The target is a Nudix hydrolase domain-containing protein from Pseudomonadota, and the sequence used may be a single domain of it. The site spans several strands, neighbouring loops and a short helix, mixing charged and hydrophobic side chains.

Target sequence: MTVWRPSQSIKVKALGLHWRAGRLLAAEVEDDKGRIKGVRPLGGTVEFGETWQQTLIREFREELDVDVKIDGVPLVLENIFRHEGMVGHEILFVAPVLFPEGAFAEATMIQFREDNGVLCTARWFSLKSLRLHGIPLFPEGLAEALSSGVRGDKGGKSETASSRPFNMN

The binder is a 119-residue nanobody, numbered sequentially along its chain rather than by an antibody scheme.

Starting sequence: EVQLQESGGGLVQAGGSLRLSCAASGRTSSIYAMGWFRQAPGKEREFVAEIYVEDGVTYYADSVKGRFTISRDNAKNTVYLQMNSLKPEDTAVYYCAALAFDGYITIYWGQGTQVTVSS

Folding the sequences together gives this model.
């Protein structure tokens, strides 16, 4: 019924990279018909008055009921994209996060609710599997940035990606 | 479309072994991971083991580590679950699952096979 459309403002986002045995925790991204078109790391919008670190801690506590620790320096990405004829514009801080010992250690998936009340599912994906099977990792450019670095690295290198084309599915 | 057919379930004494098989057919080239889940009466379906197609990396639930082994025969699109040192707590319907991407992520489930471990 209600479909997401990009806002007409520049959003600042923070995304947390949780690695488990070399695989990235990523939430399913739905198209307008409810089909899963790809995946994205967990996180959310930086609210007025928050740092991006505070945003990550708040979002993981709200969504997954876990107290994460930020482990490393962020990548900074700029993402300008088109969704259903609308242009979106985001600046993203993307950083490794550590879960408390044992949190979700046995899970194959995590179900959680986003701010709009929608039930979301997250799973762990290897970057290699995403690339080989053509599964998009959002935002555009993130998979490339991560595959030039290290997986499971606690001190991952910060990297700023250049602007992206408007074409995002 | 992917179809999954499990086999190998049955009744076994505690301490015994069983080997489950799951054959995939249909659009198997889209499968990027396969695995096993189980559901005991009155409980939710729970993860047991998974294997990724490209690199063969495996994951196991803590409750089965060291006792169960997942493996895959790529040529036959078949995944196996070798279950050793079975306990009554392992009694459940075991479901094969396949994760596939063909423009969209889809999870395909088998019909399930009963495993019963008696004391």
């Amino acid at each position: 019924m209600t479909v997401w459309r990009p806002s007409q403002s520049i959003k600042v986002k923070a995304l947390g990279l949780h690695w488990r045995a070399g695989r990235l925790l990523a939430a399913e991204v739905e198209d307008d018909k409810g089909r899963i078109k790809g995946v994205r790391p967990l996180g959310g919008t930086v609210e007025f008055g928050e740092t991006w670190q505070q945003t990550l801690i708040r979002e993981f506590r709200e969504e997954l009921d876990v107290d994460v620790k930020i482990d490393g320096v962020p990548l900074v990405l700029e993402n300008i994209f088109r969704h259903e004829g609308m242009v979106g514009h985001e600046i993203l801080f993307v950083a490794p996060v550590l879960f408390p010992e044992g949190a979700f250690a046995e899970a194959t998936m995590i179900q959680f609710r986003e701010d709009n009340g929608v039930l979301c599912t997250a799973r762990w994906f290897s970057l290699k599997s995403l690339r080989l099977h053509g599964i998009p990792l959002f935002p555009e450019g993130l998979a490339e940035a991560l595959s030039s670095g290290v997986r499971g690295d606690k001190g991952g290198k910060s990297e700023t990606a250049s602007s992206r084309p408007f074409n995002m599915n | 479309e992917v179809q999954l057919q499990e086999s190998g379930g049955g009744l076994v004494q505690a301490g015994g072994s069983l080997r489950l098989s799951c054959a995939a057919s249909g659009r198997t080239s889209s499968i990027y991971a396969m695995g096993w889940f189980r559901q005991a009466p009155g409980k939710e379906r729970e993860f047991v083991a998974e294997i990724y197609v490209e690199d063969g990396v495996t994951y196991y639930a803590d409750s089965v580590k060291g006792r169960f082994t997942i493996s895959r025969d790529n040529a036959k699109n078949t995944v196996y679950l070798q279950m050793n040192s079975l306990k009554p707590e392992d009694t459940a319907v075991y479901y094969c699952a396949a994760l596939a991407f063909d423009g969209y992520i889809t999870i395909y489930w088998g019909q399930g096979t009963q495993v019963t471990v008696s004391s």

All structures and effects here are computed predictions, and no binding has been measured. Each round mutates the parent sequence, the best design so far, and is compared with it.

## Round 1: Y32→F, Y59→D, Y104→T

Binder Y32, in CDR1, rests against target F125, H133 and I135. Y59, in CDR2, grazes target R20 and R23, while Y104, in CDR3, hydrogen-bonds to target R35 and contacts I36.

Replacing all three is predicted to diminish binding sharply, and the parent stays. No reliable pose emerges, so the loss cannot be traced to any one tyrosine.

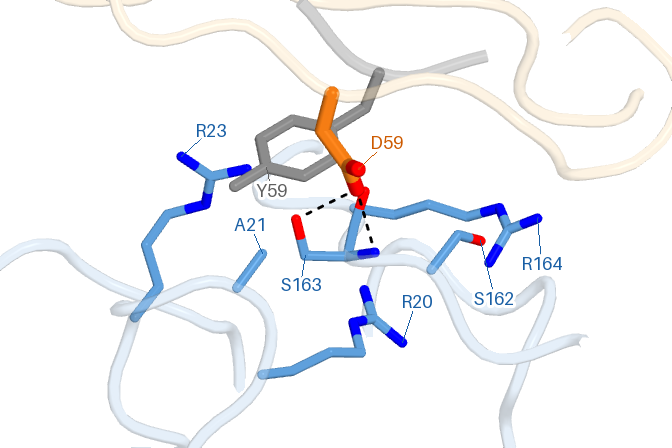
Y59→D near target R20, A21 and R23, with the old side chain gray, the new one orange and target residues blue. Throughout, dashed lines are the polar contacts of just the one model drawn; a bond that most other predictions lack is treated as absent in the text.

## Round 2: Y32→W, F101→L, Y104→W

The tyrosines at 32 and 104 are joined here by CDR3 residue F101, which lies against target G134, I135 and P136.

Predicted affinity increases greatly, and this variant becomes the parent. W32 meets target W124 and F125, and W104 spans R35, I36 and K37. L101 contacts target S129, H133 and I135, its backbone hydrogen-bonding to H133. Binder E50 and E54 also gain hydrogen bonds to target T108 and S129, respectively. The nanobody seems to settle differently, though no single mutation can be credited.

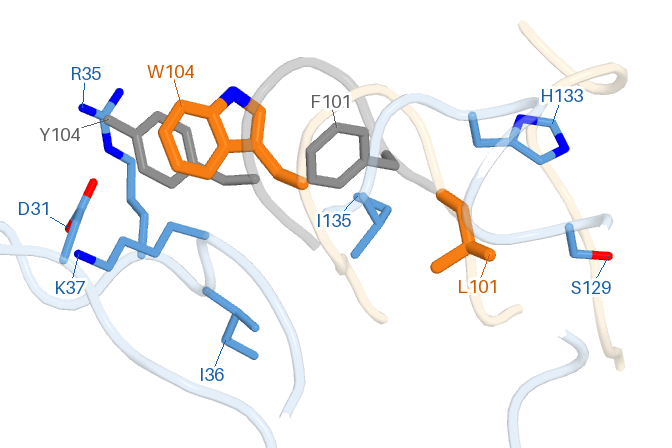
F101→L and Y104→W among target R35, I36, K37, S129, H133 and I135.

## Round 3: E50→S, L101→T, D102→T

In CDR2, E50 hydrogen-bonds to target T108. L101 sits against the target's helix at S129 and H133, which D102 only brushes.

The predicted effect is strongly negative, so the mutations are dropped. The complex cannot be modelled with confidence. Serine may be too short to reach T108, or threonine too small and polar to replace leucine.

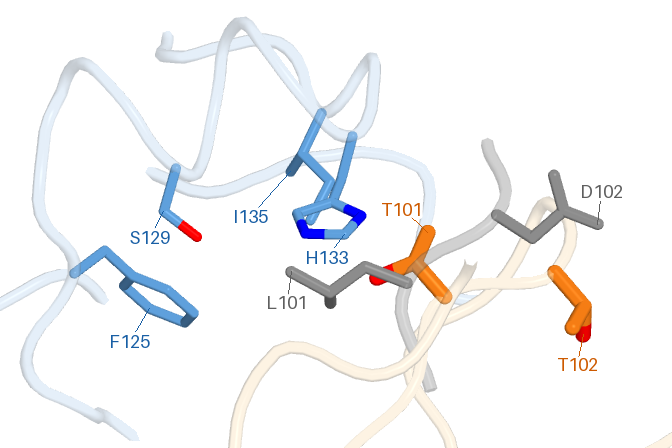
L101→T and D102→T near target F125, S129, H133 and I135.

## Round 4: Y59→R, G103→K, I107→V

Y59 now hydrogen-bonds to target R20 and contacts E106 and T108. In CDR3, G103 forms a backbone hydrogen bond with target H133, and I107 skims R123.

This variant is predicted to bind far more weakly and is discarded. R59 reaches the backbone of target A105 and A107, but brings positive charge close to R20. K103 loses the H133 bond, E50 loses T108, and V107 remains peripheral. Repulsion and lost hydrogen bonds probably both contribute.

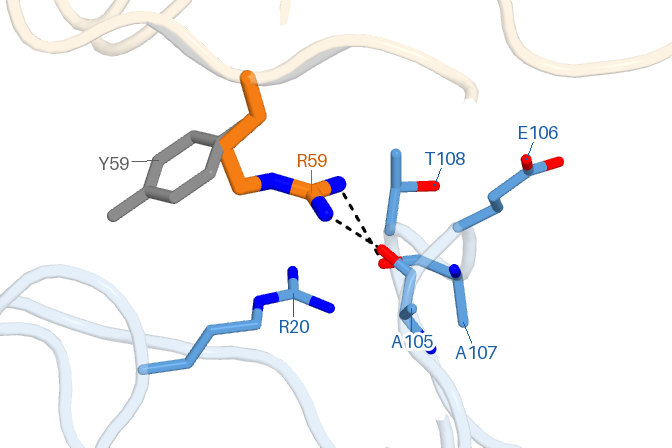
Y59→R near target R20 and A105 to T108, with the old binder laid onto the new pose.

## Round 5: Y59→N

Only Y59 changes, the residue that links target R20 to the loop carrying E106 and T108.

Predicted affinity decreases steeply, and the parent is kept. There is no dependable pose to inspect, but the tyrosine clearly matters to the prediction. Asparagine can hydrogen-bond, yet probably lacks the reach and broad ring face needed to join these surfaces.

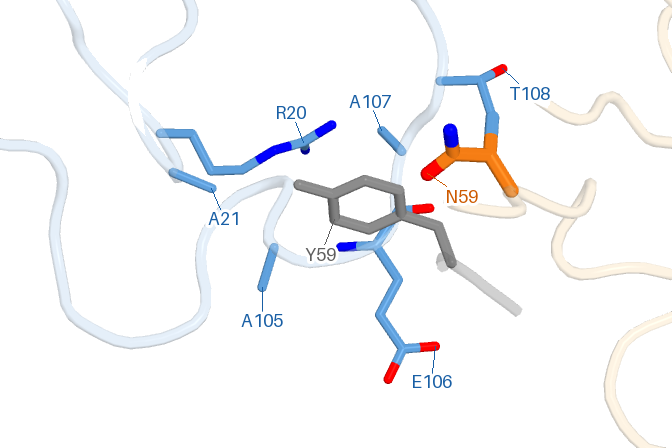
Y59→N beside target R20, E106 and T108.

## Round 6: E54→Y, I105→Y

CDR2 residue E54 hydrogen-bonds to target S126 and S129. CDR3 residue I105 nestles among target I36, F125 and I135.

The pair is expected to reduce affinity severely and is rejected. With the binder's placement uncertain, either mutation could be responsible: one removes a carboxylate suited to serine hydroxyls, and the other may crowd a hydrophobic cluster.

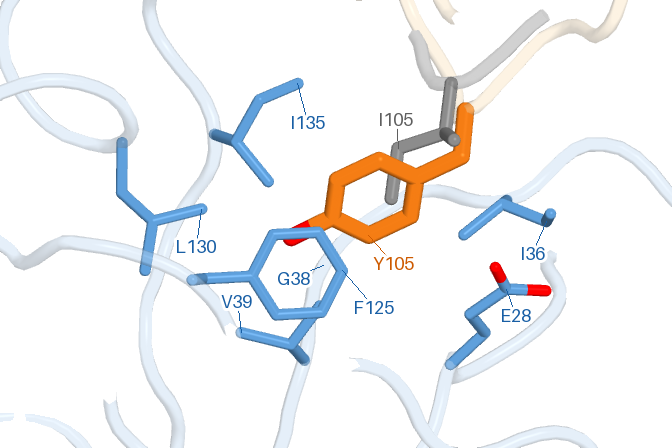
I105→Y near target I36, F125 and I135, with the variant laid onto the parent's pose.

## Round 7: E54→S, Y59→V

Both mutations shorten CDR2 side chains, E54 at the target's serines and Y59 at target R20.

Much weaker binding is predicted, leaving the parent in place. No convincing complex forms in the model. Given round 5, losing Y59 could be explanation enough, so E54's own importance remains open.

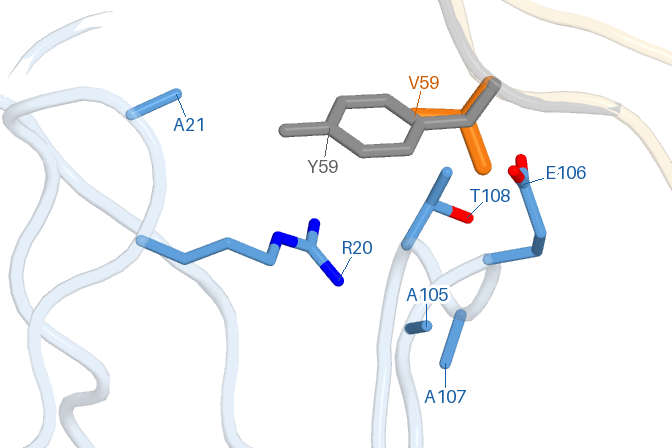
Y59→V near target R20, E106 and T108, with the variant laid onto the parent's pose.

## Round 8: W104→Y

W104 lies along target R35, I36 and K37, and this mutation restores the starting residue.

The variant is predicted to bind more tightly and becomes the parent. Y104 keeps those contacts and adds a hydrogen bond to R35. That bond or the slimmer side chain may suit this charged loop, suggesting that round 2 gained despite W104.

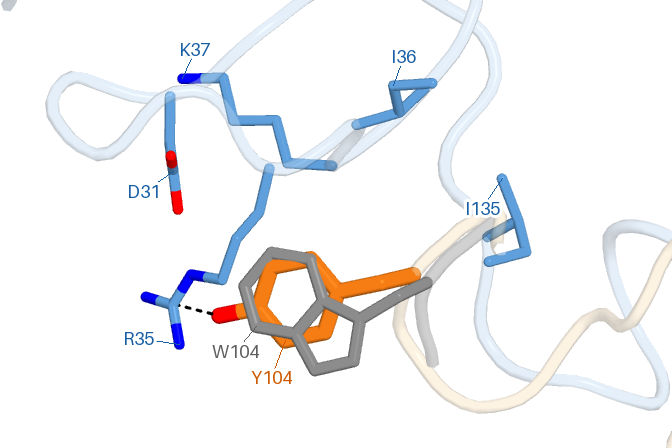
W104→Y beside target D31, R35, I36 and K37.

## Round 9: Y52→F, G103→S, I107→L

CDR2 residue Y52 leans on target R23, G103 bonds to the backbone of H133, and I107 lies at the fringe near R123.

Predicted affinity is essentially unchanged, and the parent stays. Each replacement keeps its predecessor's contact, with small shifts elsewhere. The hydroxyl at 52 appears dispensable, and a small side chain at 103 can preserve the backbone bond.

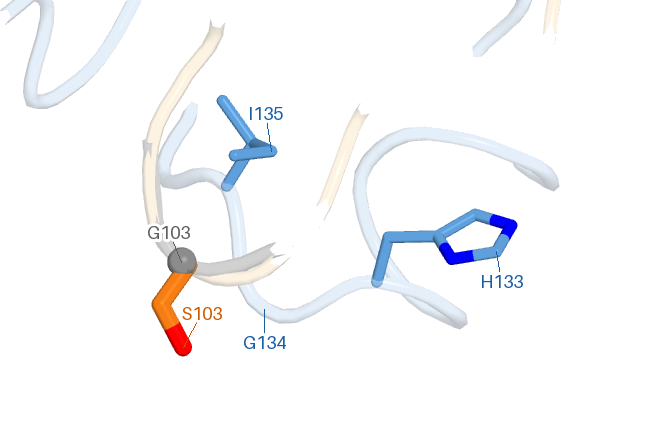
G103→S beside target H133, G134 and I135.

## Round 10: Y52→M, L101→V

Y52 presents its ring to target R23, while L101 contacts S129, H133 and I135.

The predicted effect is large and negative, and neither mutation is kept. Lacking a trustworthy pose, the cause is uncertain. Methionine gives up a flat face against arginine, and valine, shorter and branched near the backbone, may fill leucine's space poorly.

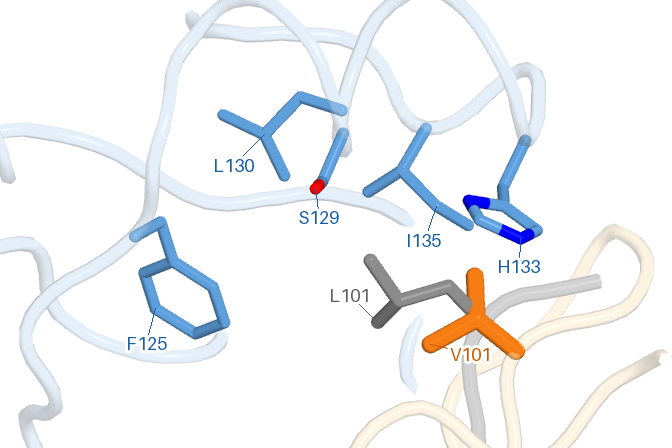
L101→V near target F125, S129, H133 and I135.

## Round 11: W32→Y, A33→N

In the current parent, W32 rests on target F125, and its CDR1 neighbour A33 has no lasting target contact.

Together the mutations are predicted to boost binding, and both are carried forward. Y32 hydrogen-bonds to target R23 and the backbone of W124 and S126, while contacting F125 and S129. This network is a plausible reason for the gain. N33 makes no consistent contact, but could help by shaping the loop.

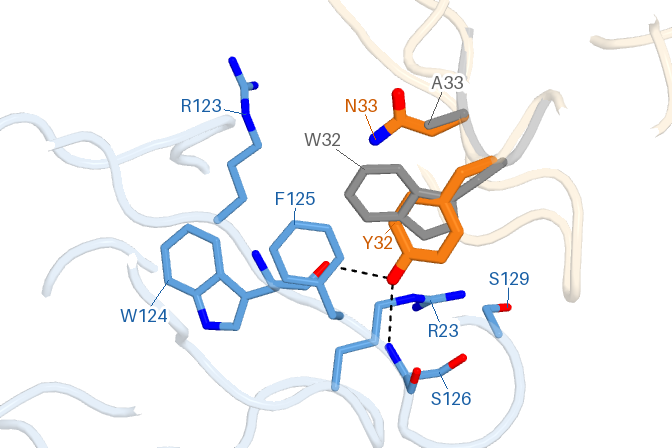
W32→Y and A33→N near target R23, W124, F125, S126 and S129.

## Round 12: V57→I, L101→F

V57, in CDR2, just reaches target R23. L101 sits between the target's helix and I135.

The predicted effect is neutral, so the parent is retained. I57 stays marginal, while F101 extends to target F125 and L130. Binder E54 gains a salt bridge to R23, but G103 loses its H133 bond. Gains and losses may cancel.

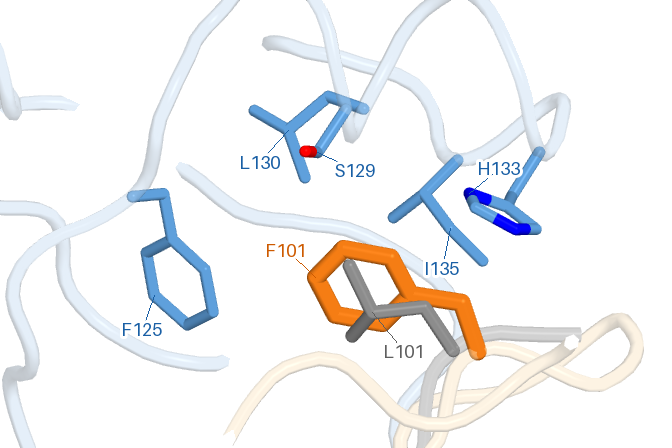
L101→F among target F125, S129, L130, H133 and I135.

## Round 13: L99→V, Y104→M

CDR3 residue L99 contacts target R123, and Y104 lines R35 to K37, hydrogen-bonding to R35.

Predicted binding holds about level, and the parent stays. V99 draws back from R123, and M104 keeps contact with R35 and K37 without the hydrogen bond. That bond therefore seems optional when a long side chain still covers the loop.

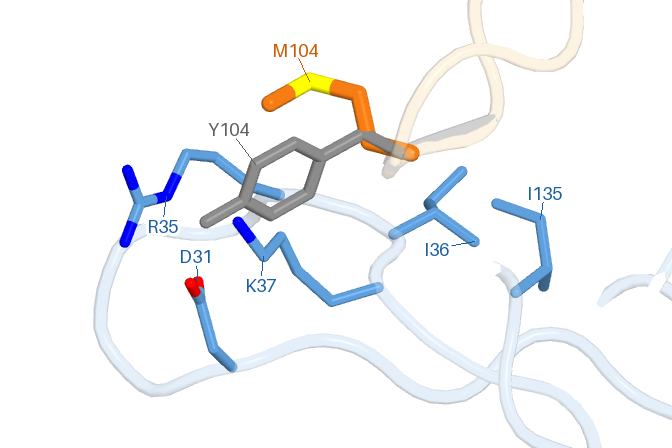
Y104→M beside target R35, I36 and K37.

## Round 14: Y32→F, L101→Q

Y32 holds its polar network with target R23, W124 and S126, and L101 adjoins H133 and I135.

These mutations are expected to reduce affinity greatly and are set aside. The model finds no secure binding mode. Removing the tyrosine hydroxyl, placing an amide against a hydrophobic patch, or both could be the cause.

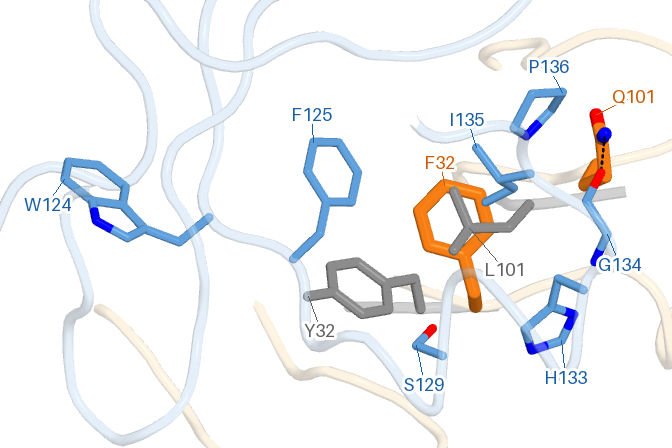
Y32→F and L101→Q near target W124, F125, S129, H133 and I135.

## Round 15: D102→S

D102 makes only glancing contact with target H133 and I135.

Predicted affinity hardly moves, and the parent is kept. S102 is equally peripheral, suggesting that charge here contributes little.

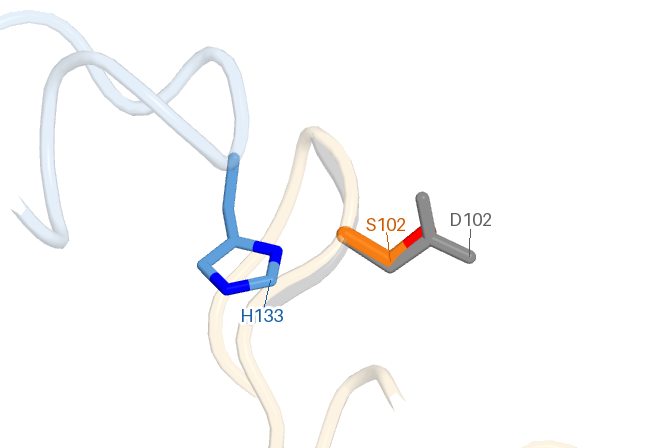
D102→S beside target H133.

## What the target wants

The best design is that of round 11, which has a confidently modelled interface and is predicted to bind far more tightly than the start.

Final sequence: EVQLQESGGGLVQAGGSLRLSCAASGRTSSIYNMGWFRQAPGKEREFVAEIYVEDGVTYYADSVKGRFTISRDNAKNTVYLQMNSLKPEDTAVYYCAALALDGYITIYWGQGTQVTVSS

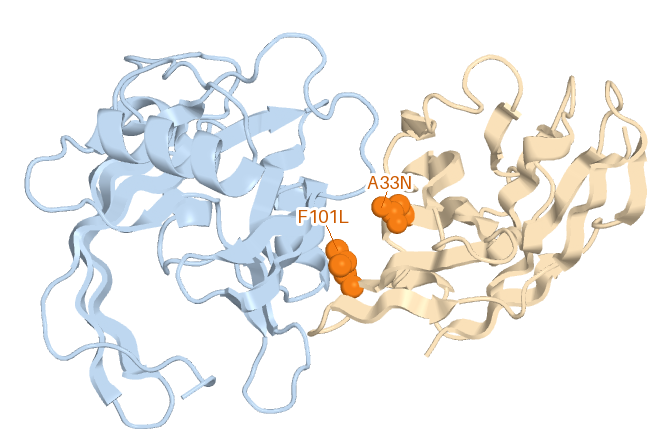
The final complex, with the target pale blue, the binder pale orange and side chains that differ from the start as orange spheres.

Only A33→N and F101→L separate it from the start. Their individual shares are unresolved, since N33 has no persistent contact and phenylalanine is tolerated at 101 in round 12.

The predictions favor tyrosine at binder position 59, against target R20 and E106, and at 32, where it hydrogen-bonds to R23 and the target's backbone. They favor an aromatic ring at 52 against target R23, leucine or phenylalanine at 101 beside H133 and I135, and a small residue at 103. Along target R35 to K37, tyrosine or methionine suits position 104 better than tryptophan. Binder E50, E54 and I105 are worth keeping for their contacts with target T108, the serines and the hydrophobic cluster, although none is tested alone. Positions 57, 99, 102 and 107 appear to tolerate modest changes.

The clearest thing to avoid is replacing Y59. Polar or short branched residues at 101, phenylalanine at 32, lysine at 103 and tyrosine at 105 also appear only in variants predicted to bind much more weakly, though always alongside other mutations.